Designing a minibinder against a DUF433 protein

The target is a DUF433 domain-containing protein from a Chloroflexota bacterium; the sequence used may represent one domain of it.

Target sequence: MSPVLIERREDVCRGSPIIKGTRIRVADVVRYYRLLAREMVIERIVQALPHLTPEQVRAALDYYDRHRDEIERELREEDRLFAEHGEP

The starting binder is a helical miniprotein of 69 residues: SLLEEVYKKFGKEIVRLFRKELPGVTKAVLIRALSDFADWLEQNGIKEATYKDAKLFVKEYIEEMKKNQ

Co-folded model of the target and the binder:
């Protein structure tokens, strides 16, 4: 059995899927994945998010592929909130 | 929800504070910081967060980011 690298904790990010042992959500990794150039995107994500390994980043992206609807809903809601209330 | 209330009350101010200190800060970082602020309020049982709470949070968050450089 491969180690589980993605977890949910009710007291972290309101139960959103996170990289185990961190406060970094799967949604955070996906947001960077979409934003950054596709060349060497894993390395670029590792540079953008503190203390992650390429394995952890890949696990988050794999989780996203398996749980698209959940993560997409979270991303859409945050994008809406930011557009309505975050931009001056 | 708590996240929505955080955005409504603090979204623009937190974004402004971040951009003042880190002009190149990305939307991705800002969204993560706002999510973390909501968690911080909940974990500390803060019912009526103030702009002083937000300002302190942003300052400490940026300091932590700089230590990880």
């Amino acid at each position: 059995m491969s180690p589980v690298l993605i977890e949910r904790r009710e007291d972290v990010c309101r139960g959103s899927p996170i990289i185990k042992g961190t406060r970094i959500r799967v949604a955070d990794v996906v947001r960077y994945y979409r934003l950054l150039a596709r060349e060497m995107v894993i390395e670029r994500i590792v540079q953008a998010l503190p203390h992650l390994t390429p394995e952890q980043v890949r696990a988050a992206l794999d989780y996203y592929d398996r749980h698209r609807d959940e993560i997409e809903r979270e991303l859409r809601e945050e994008d809406r909130l930011f557009a309505e209330h975050g931009e001056p | 929800s708590l996240l929505e209330e955080v955005y409504k009350k603090f979204g623009k101010e937190i974004v402004r504070l971040f951009r003042k200190e880190l002009p190149g800060v990305t939307k991705a970082v800002l969204i993560r910081a706002l999510s973390d602020f909501a968690d911080w309020l909940e974990q500390n049982g803060i019912k009526e967060a103030t702009y002083k709470d937000a300002k302190l949070f942003v300052k400490e968050y940026i300091e932590e980011m700089k230590k990880n450089q």

The site includes the target's loop residues Asp11 to Arg14, Arg23 to Arg25 and Leu49 to His51, a helix bearing Asp28, Arg31, Tyr32 and Leu35, and the stretch from Glu77 onward. The binder's first helix lies along that last stretch, its second crosses the site, and its third reaches target Pro50.

All binding effects described here are estimated from computed structures, and none has been tested by experiment. Each variant carries mutations in the binder and is compared with the current lead, initially the starting design.

Problem: What happens on changing arginine 19 to lysine and glutamate 64 to arginine?

Solution: Predicted binding is essentially unchanged, and neither mutation is kept. Lys19 gives up the salt bridge that Arg19 makes with target Glu87, while position 64 has no lasting target contact either way. That bridge appears dispensable in this combination.

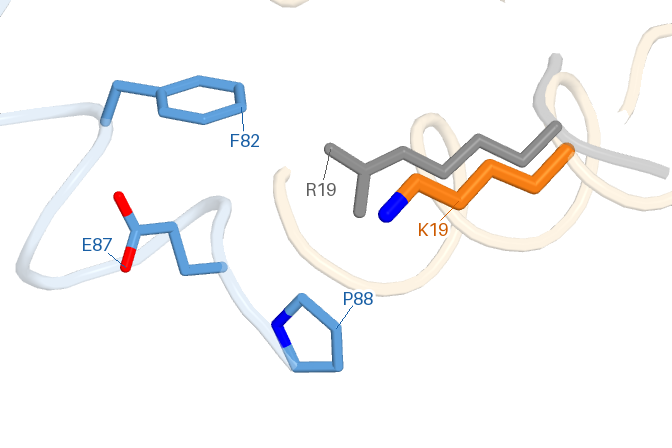
Arginine 19 to lysine near target Phe82, Glu87 and Pro88, with the old side chain gray, the new one orange and target residues blue. Only one of the repeated predictions is pictured each time, with dashes for its possible hydrogen bonds; the discussion ignores those that don't recur across predictions.

Problem: How does the design respond to tyrosine 7 to phenylalanine?

Solution: Predicted affinity is much lower. Both rings rest against target Leu81, Phe82 and His85, though binder Glu4 loses its salt bridge to target Arg80 amid other shifts. The hydroxyl seems important, but the contacts at position 7 do not show why.

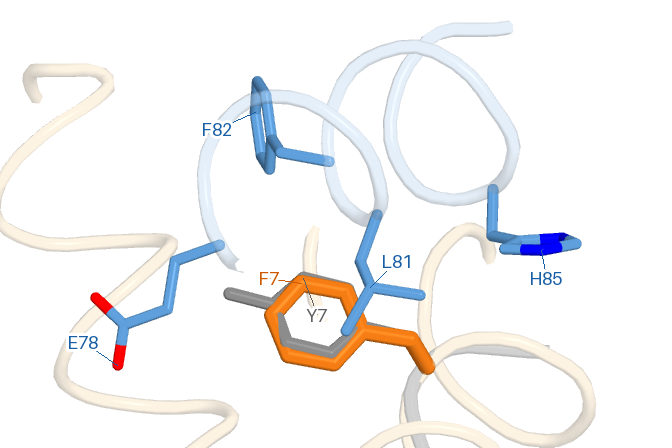
Tyrosine 7 to phenylalanine beside target Glu78, Leu81, Phe82 and His85.

Problem: What follows from glycine 11 to aspartate together with isoleucine 31 to arginine?

Solution: The pair is predicted to be very harmful. Ile31 sits against target Arg31, Glu78 and Phe82, and Gly11 grazes target His85 and Gly86, whereas the variant cannot be placed reliably. Either new side chain could bring too much bulk or charge into a close fit.

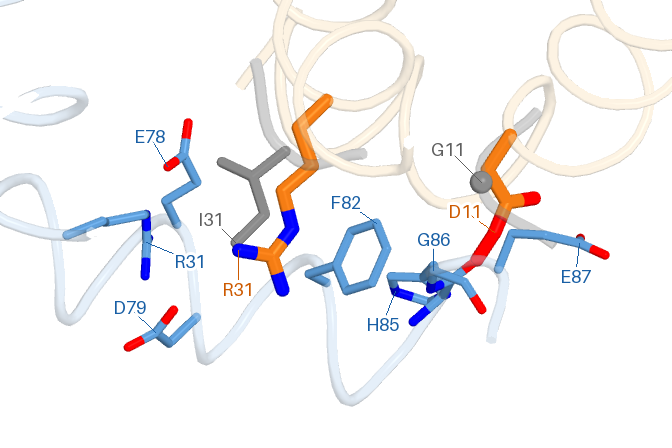
Isoleucine 31 to arginine and glycine 11 to aspartate, with target Arg31, Glu78, Phe82, His85 and Gly86.

Problem: What about arginine 19 to glutamate with glutamine 43 to lysine?

Solution: Predicted binding is reduced. Position 19 loses its salt bridge to target Glu87, and position 43 trades a hydrogen bond to the target's Asp11 backbone for a glancing contact with its Arg23. Each mutation may put like charges near one another, but their effects cannot be separated.

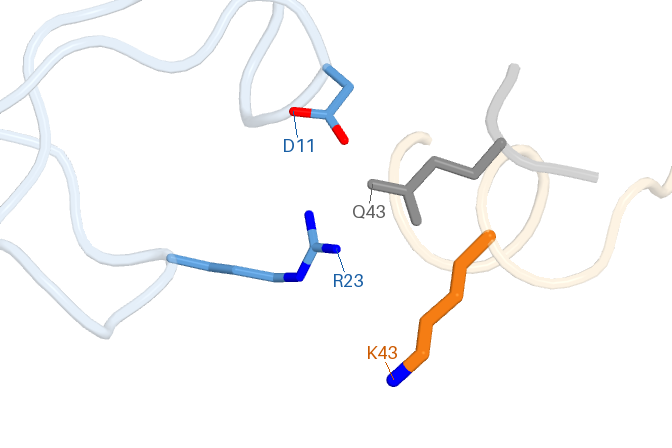
Glutamine 43 to lysine near target Asp11 and Arg23.

Problem: How do aspartate 39 to tyrosine and glutamine 43 to arginine fare together?

Solution: The variant is far inferior by the score, with no dependable binding geometry. In the current lead, Asp39 hydrogen-bonds to the target's Cys13 backbone and forms salt bridges with its Arg14 and Arg23. Removing that acid while adding a positive charge nearby plausibly mismatches this arginine-rich patch.

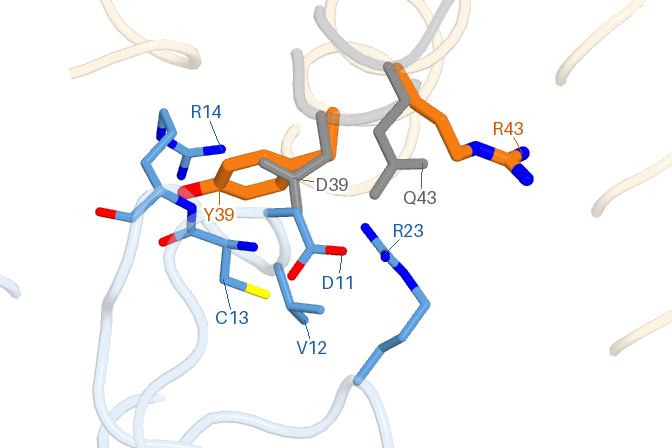
Aspartate 39 to tyrosine and glutamine 43 to arginine, overlaid on the earlier design's pose, with target Asp11 to Arg14 and Arg23.

Problem: What does arginine 32 to tryptophan do?

Solution: Predicted binding is sharply reduced. Arg32 lies against target Asp28 and Leu49, but with tryptophan the binder's placement becomes uncertain. A broad, rigid ring may not fit a space that accepts a flexible chain.

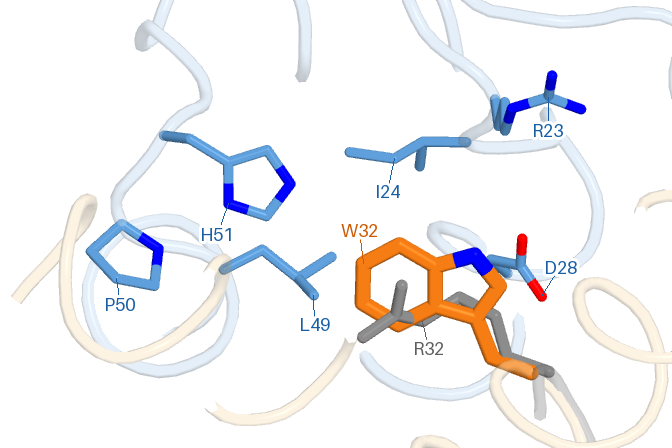
Arginine 32 to tryptophan among target Arg23, Ile24, Asp28 and Leu49 to His51.

Problem: What is the effect of lysine 27 to phenylalanine?

Solution: The mutation is predicted to be harmful. The ring meets target Arg31, Leu35 and Phe82 and removes a positive charge near that arginine, but the salt bridge to target Asp79 disappears. The charge pair seems worth more than the added packing.

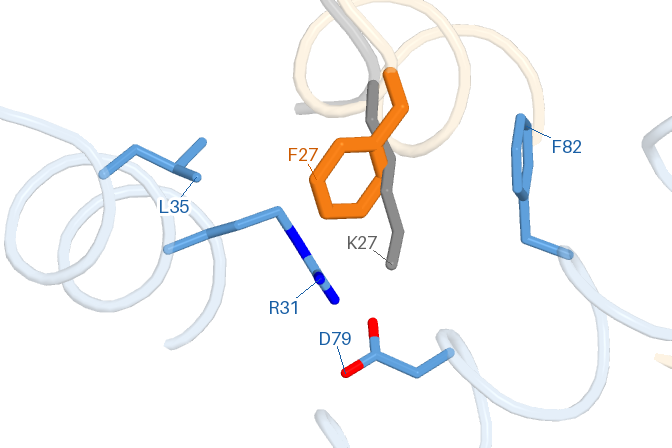
Lysine 27 to phenylalanine with target Arg31, Leu35, Asp79 and Phe82.

Problem: How does asparagine 68 to histidine compare?

Solution: Predicted affinity is far lower. Asn68 rests on target Pro50 and His51 and hydrogen-bonds to the latter; the variant yields no trustworthy arrangement of the complex. The compact amide may suit this loop better than a ring does.

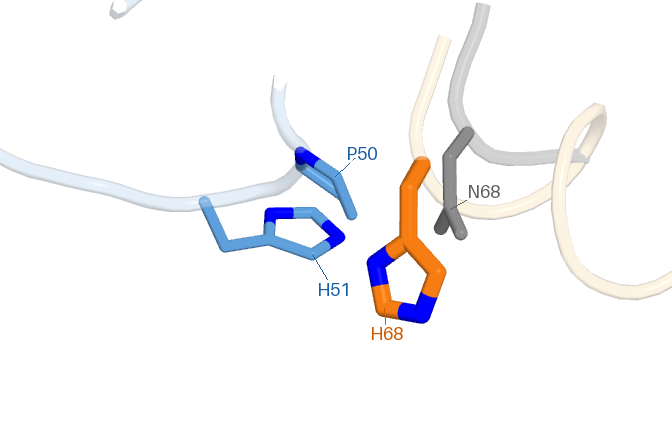
Asparagine 68 to histidine, overlaid on the earlier design's pose, beside target Pro50 and His51.

Problem: What comes of glutamate 4 to aspartate?

Solution: It is predicted to be harmless, though it is not adopted. The shorter acid stays near the like charge of target Glu77 and loses both the salt bridge to target Arg80 and contact with target Leu81. Those interactions may contribute little, or new packing between binder Leu34 and target Phe82 may compensate.

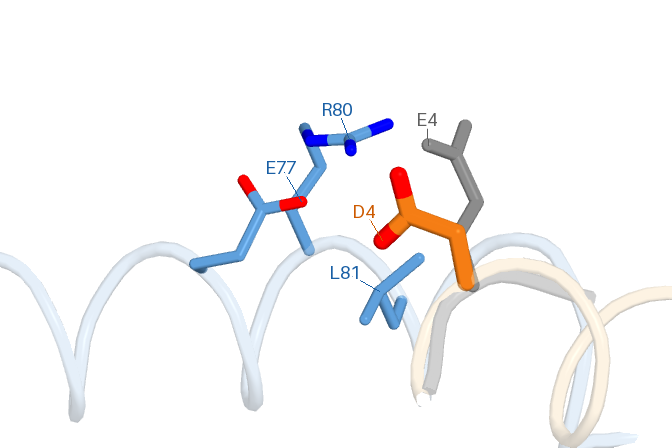
Glutamate 4 to aspartate near target Glu77, Arg80 and Leu81.

Problem: What happens with alanine 28 to tyrosine?

Solution: Predicted binding is reduced. Alanine nestles against target Arg31 and Tyr32, while tyrosine keeps only the former, and binder Arg32 loses its packing against target Asp28. The larger residue probably disturbs how the second helix sits.

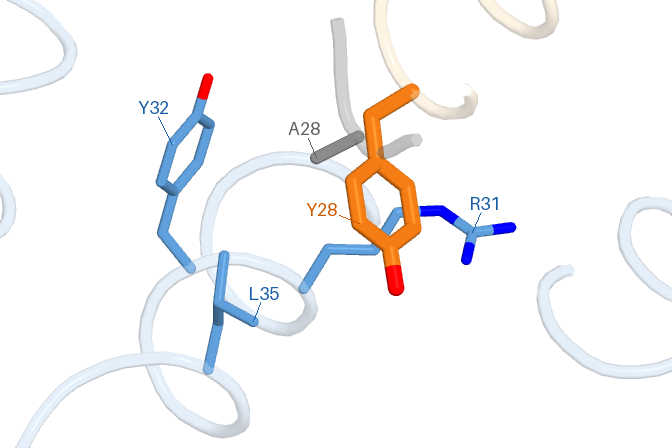
Alanine 28 to tyrosine with target Arg31, Tyr32 and Leu35.

Problem: How does the design respond to arginine 32 to methionine?

Solution: Predicted binding is improved, and this variant becomes the current lead. Methionine retains the contacts with target Asp28 and Leu49. Elsewhere, binder Asp39 gains contact with target Val12 but loses its salt bridge to target Arg14. A slender, uncharged chain may suit this partly hydrophobic spot, which has target arginines nearby.

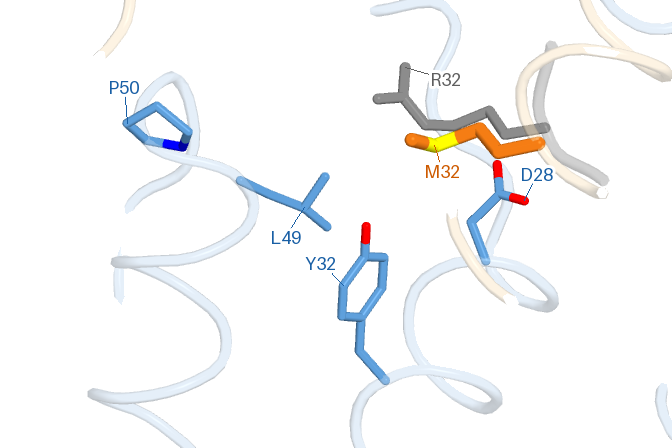
Arginine 32 to methionine among target Asp28, Tyr32, Leu49 and Pro50.

Problem: What results from leucine 34 to valine plus glutamine 43 to aspartate?

Solution: The variant is inferior by the score to the current lead. Position 34 loses its light touch on target Phe82, and position 43 no longer hydrogen-bonds to the target's Asp11 backbone or Arg23. Both replacements are shorter, so lost reach at either could be responsible.

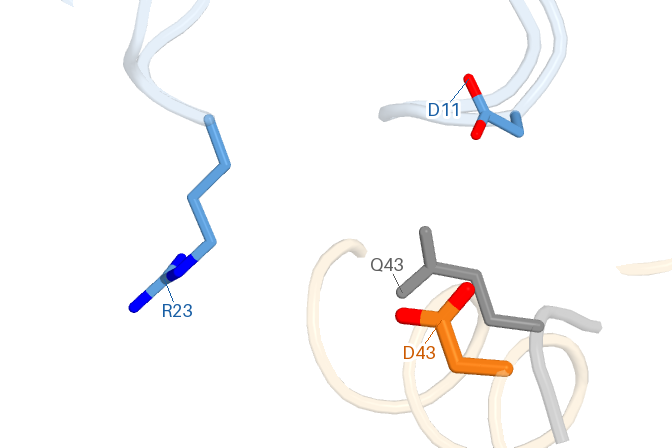
Glutamine 43 to aspartate near target Asp11 and Arg23.

Problem: What does methionine 32 to leucine do?

Solution: Predicted affinity is much lower. Leucine still meets target Asp28 but no longer packs against target Leu49. Taken with the arginine and tryptophan variants, this suggests that hydrophobicity alone is insufficient and that a long, flexible chain fits best.

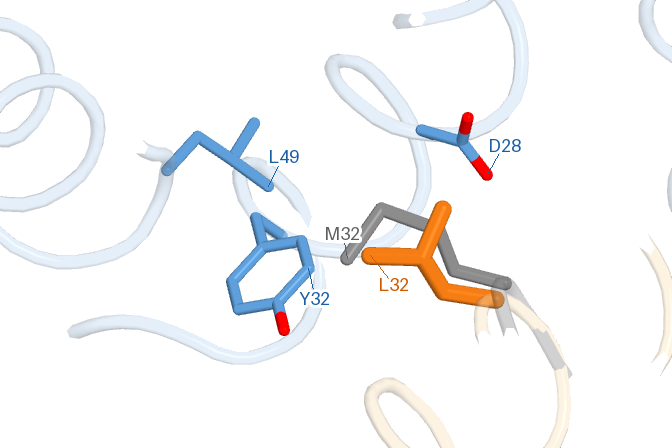
Methionine 32 to leucine with target Asp28, Tyr32 and Leu49.

Problem: How do serine 35 to asparagine and glutamate 42 to lysine fare?

Solution: Together they are predicted to be harmful. Position 35 exchanges hydrogen bonding with target Arg14 for a bond to target Glu78, and position 42 loses its faint contact with the same arginine. A looser hold on target Arg14 is a plausible cause, though neither mutation is tested alone.

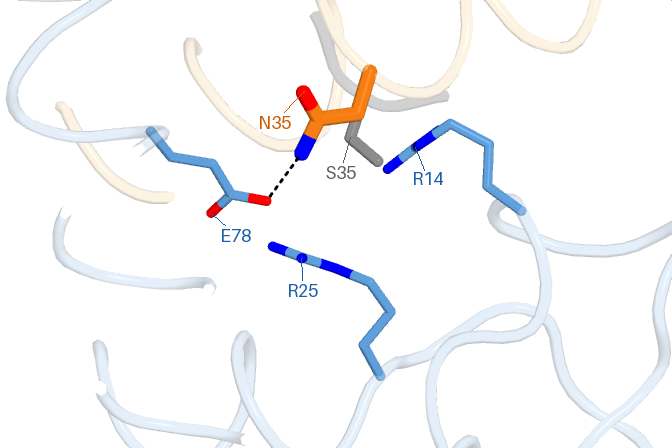
Serine 35 to asparagine near target Arg14, Arg25 and Glu78.

Problem: What about valine 29 to glutamine with alanine 38 to valine?

Solution: Predicted affinity is higher, and both mutations join Met32 in the current lead. Val38 presses against target Arg14, which alanine only brushes, while position 29 stays at the fringe of target Tyr32. Binder Met32 also gains contact with target Ile24. The added packing may explain the gain, but the credit belongs to the pair.

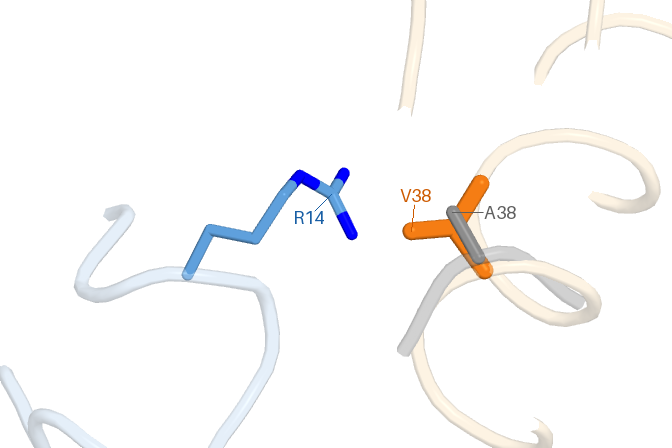
Alanine 38 to valine beside target Arg14.

Problem: What follows from leucine 3 to asparagine and glutamate 42 to tryptophan?

Solution: Predicted binding is greatly reduced. Asn3 only skims target Leu81, where leucine packs, and Trp42 finds no stable target partner. Binder Thr26, Met32 and Val38 also lose their respective contacts with target Leu35, Ile24 and Arg14, suggesting that the pair unsettles the wider interface.

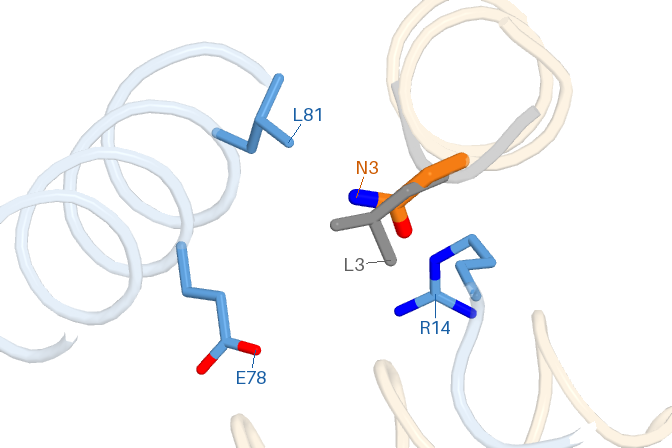
Leucine 3 to asparagine with target Arg14, Glu78 and Leu81.

Problem: What happens when tyrosine 7 to phenylalanine is combined with glutamine 43 to aspartate?

Solution: By the score, the variant is far inferior. Phe7 keeps the tyrosine's packing partners, but Asp43 loses the hydrogen bond to target Arg23, and binder Met32 parts from target Ile24 and Leu49. The result agrees with the earlier cost of Phe7 alone, leaving the share due to Asp43 unknown.

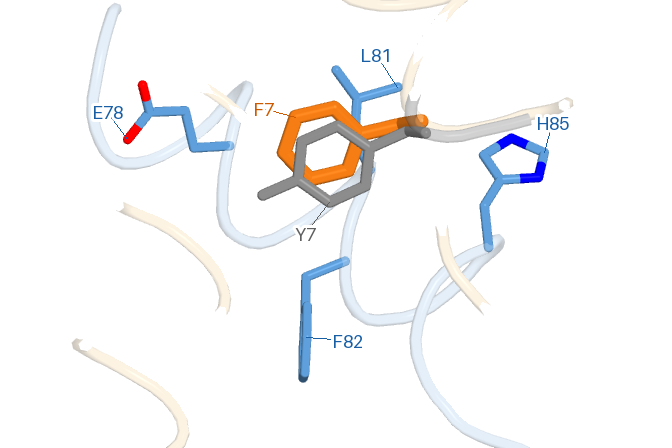
Tyrosine 7 to phenylalanine among target Glu78, Leu81, Phe82 and His85.

The best design overall carries valine 29 to glutamine, arginine 32 to methionine and alanine 38 to valine. It is far superior to the starting design by the score, and its interface is modelled with confidence.

Final sequence: SLLEEVYKKFGKEIVRLFRKELPGVTKAQLIMALSDFVDWLEQNGIKEATYKDAKLFVKEYIEEMKKNQ

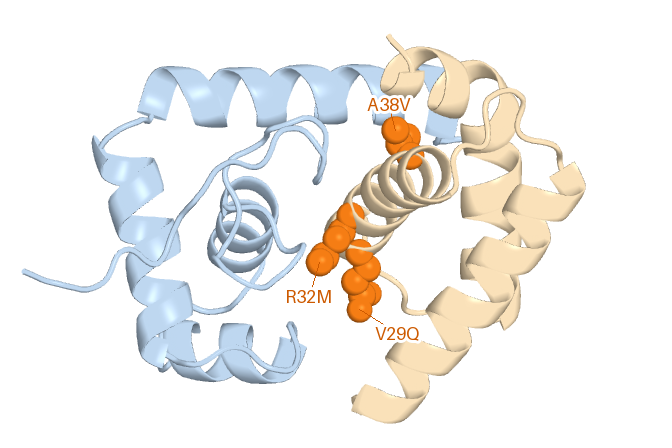
The whole final complex, with the target pale blue, the binder pale orange and side chains that differ from the start as orange spheres.

The predictions favor a binder that covers target Leu81, Phe82 and His85 with a largely hydrophobic surface, supplied here by Leu3, Tyr7, Val15, Leu30, Ile31 and Leu34. Binder position 7 prefers tyrosine to phenylalanine. Position 32 does best with methionine, flexible, neutral and long enough to reach target Leu49, while position 28 favors a small residue such as alanine.

Around this core, the predictions favor matched polar groups: binder Lys27 opposite target Asp79, Ser35 bonding to target Arg14, Asp39 and Gln43 engaging target Arg23, and Asn68 beside target Pro50. Val38, against target Arg14, is favored together with Gln29. The evidence for binder positions 3, 31, 34, 35, 39 and 43 comes only from paired mutations, and positions 15 and 30 are untested. Binder positions 4 and 19 appear to tolerate replacements of the same charge. The predictions argue against aromatic rings at binder positions 27, 28, 32 and 68, leucine at 32, and combinations that add positive charge facing the target's arginines.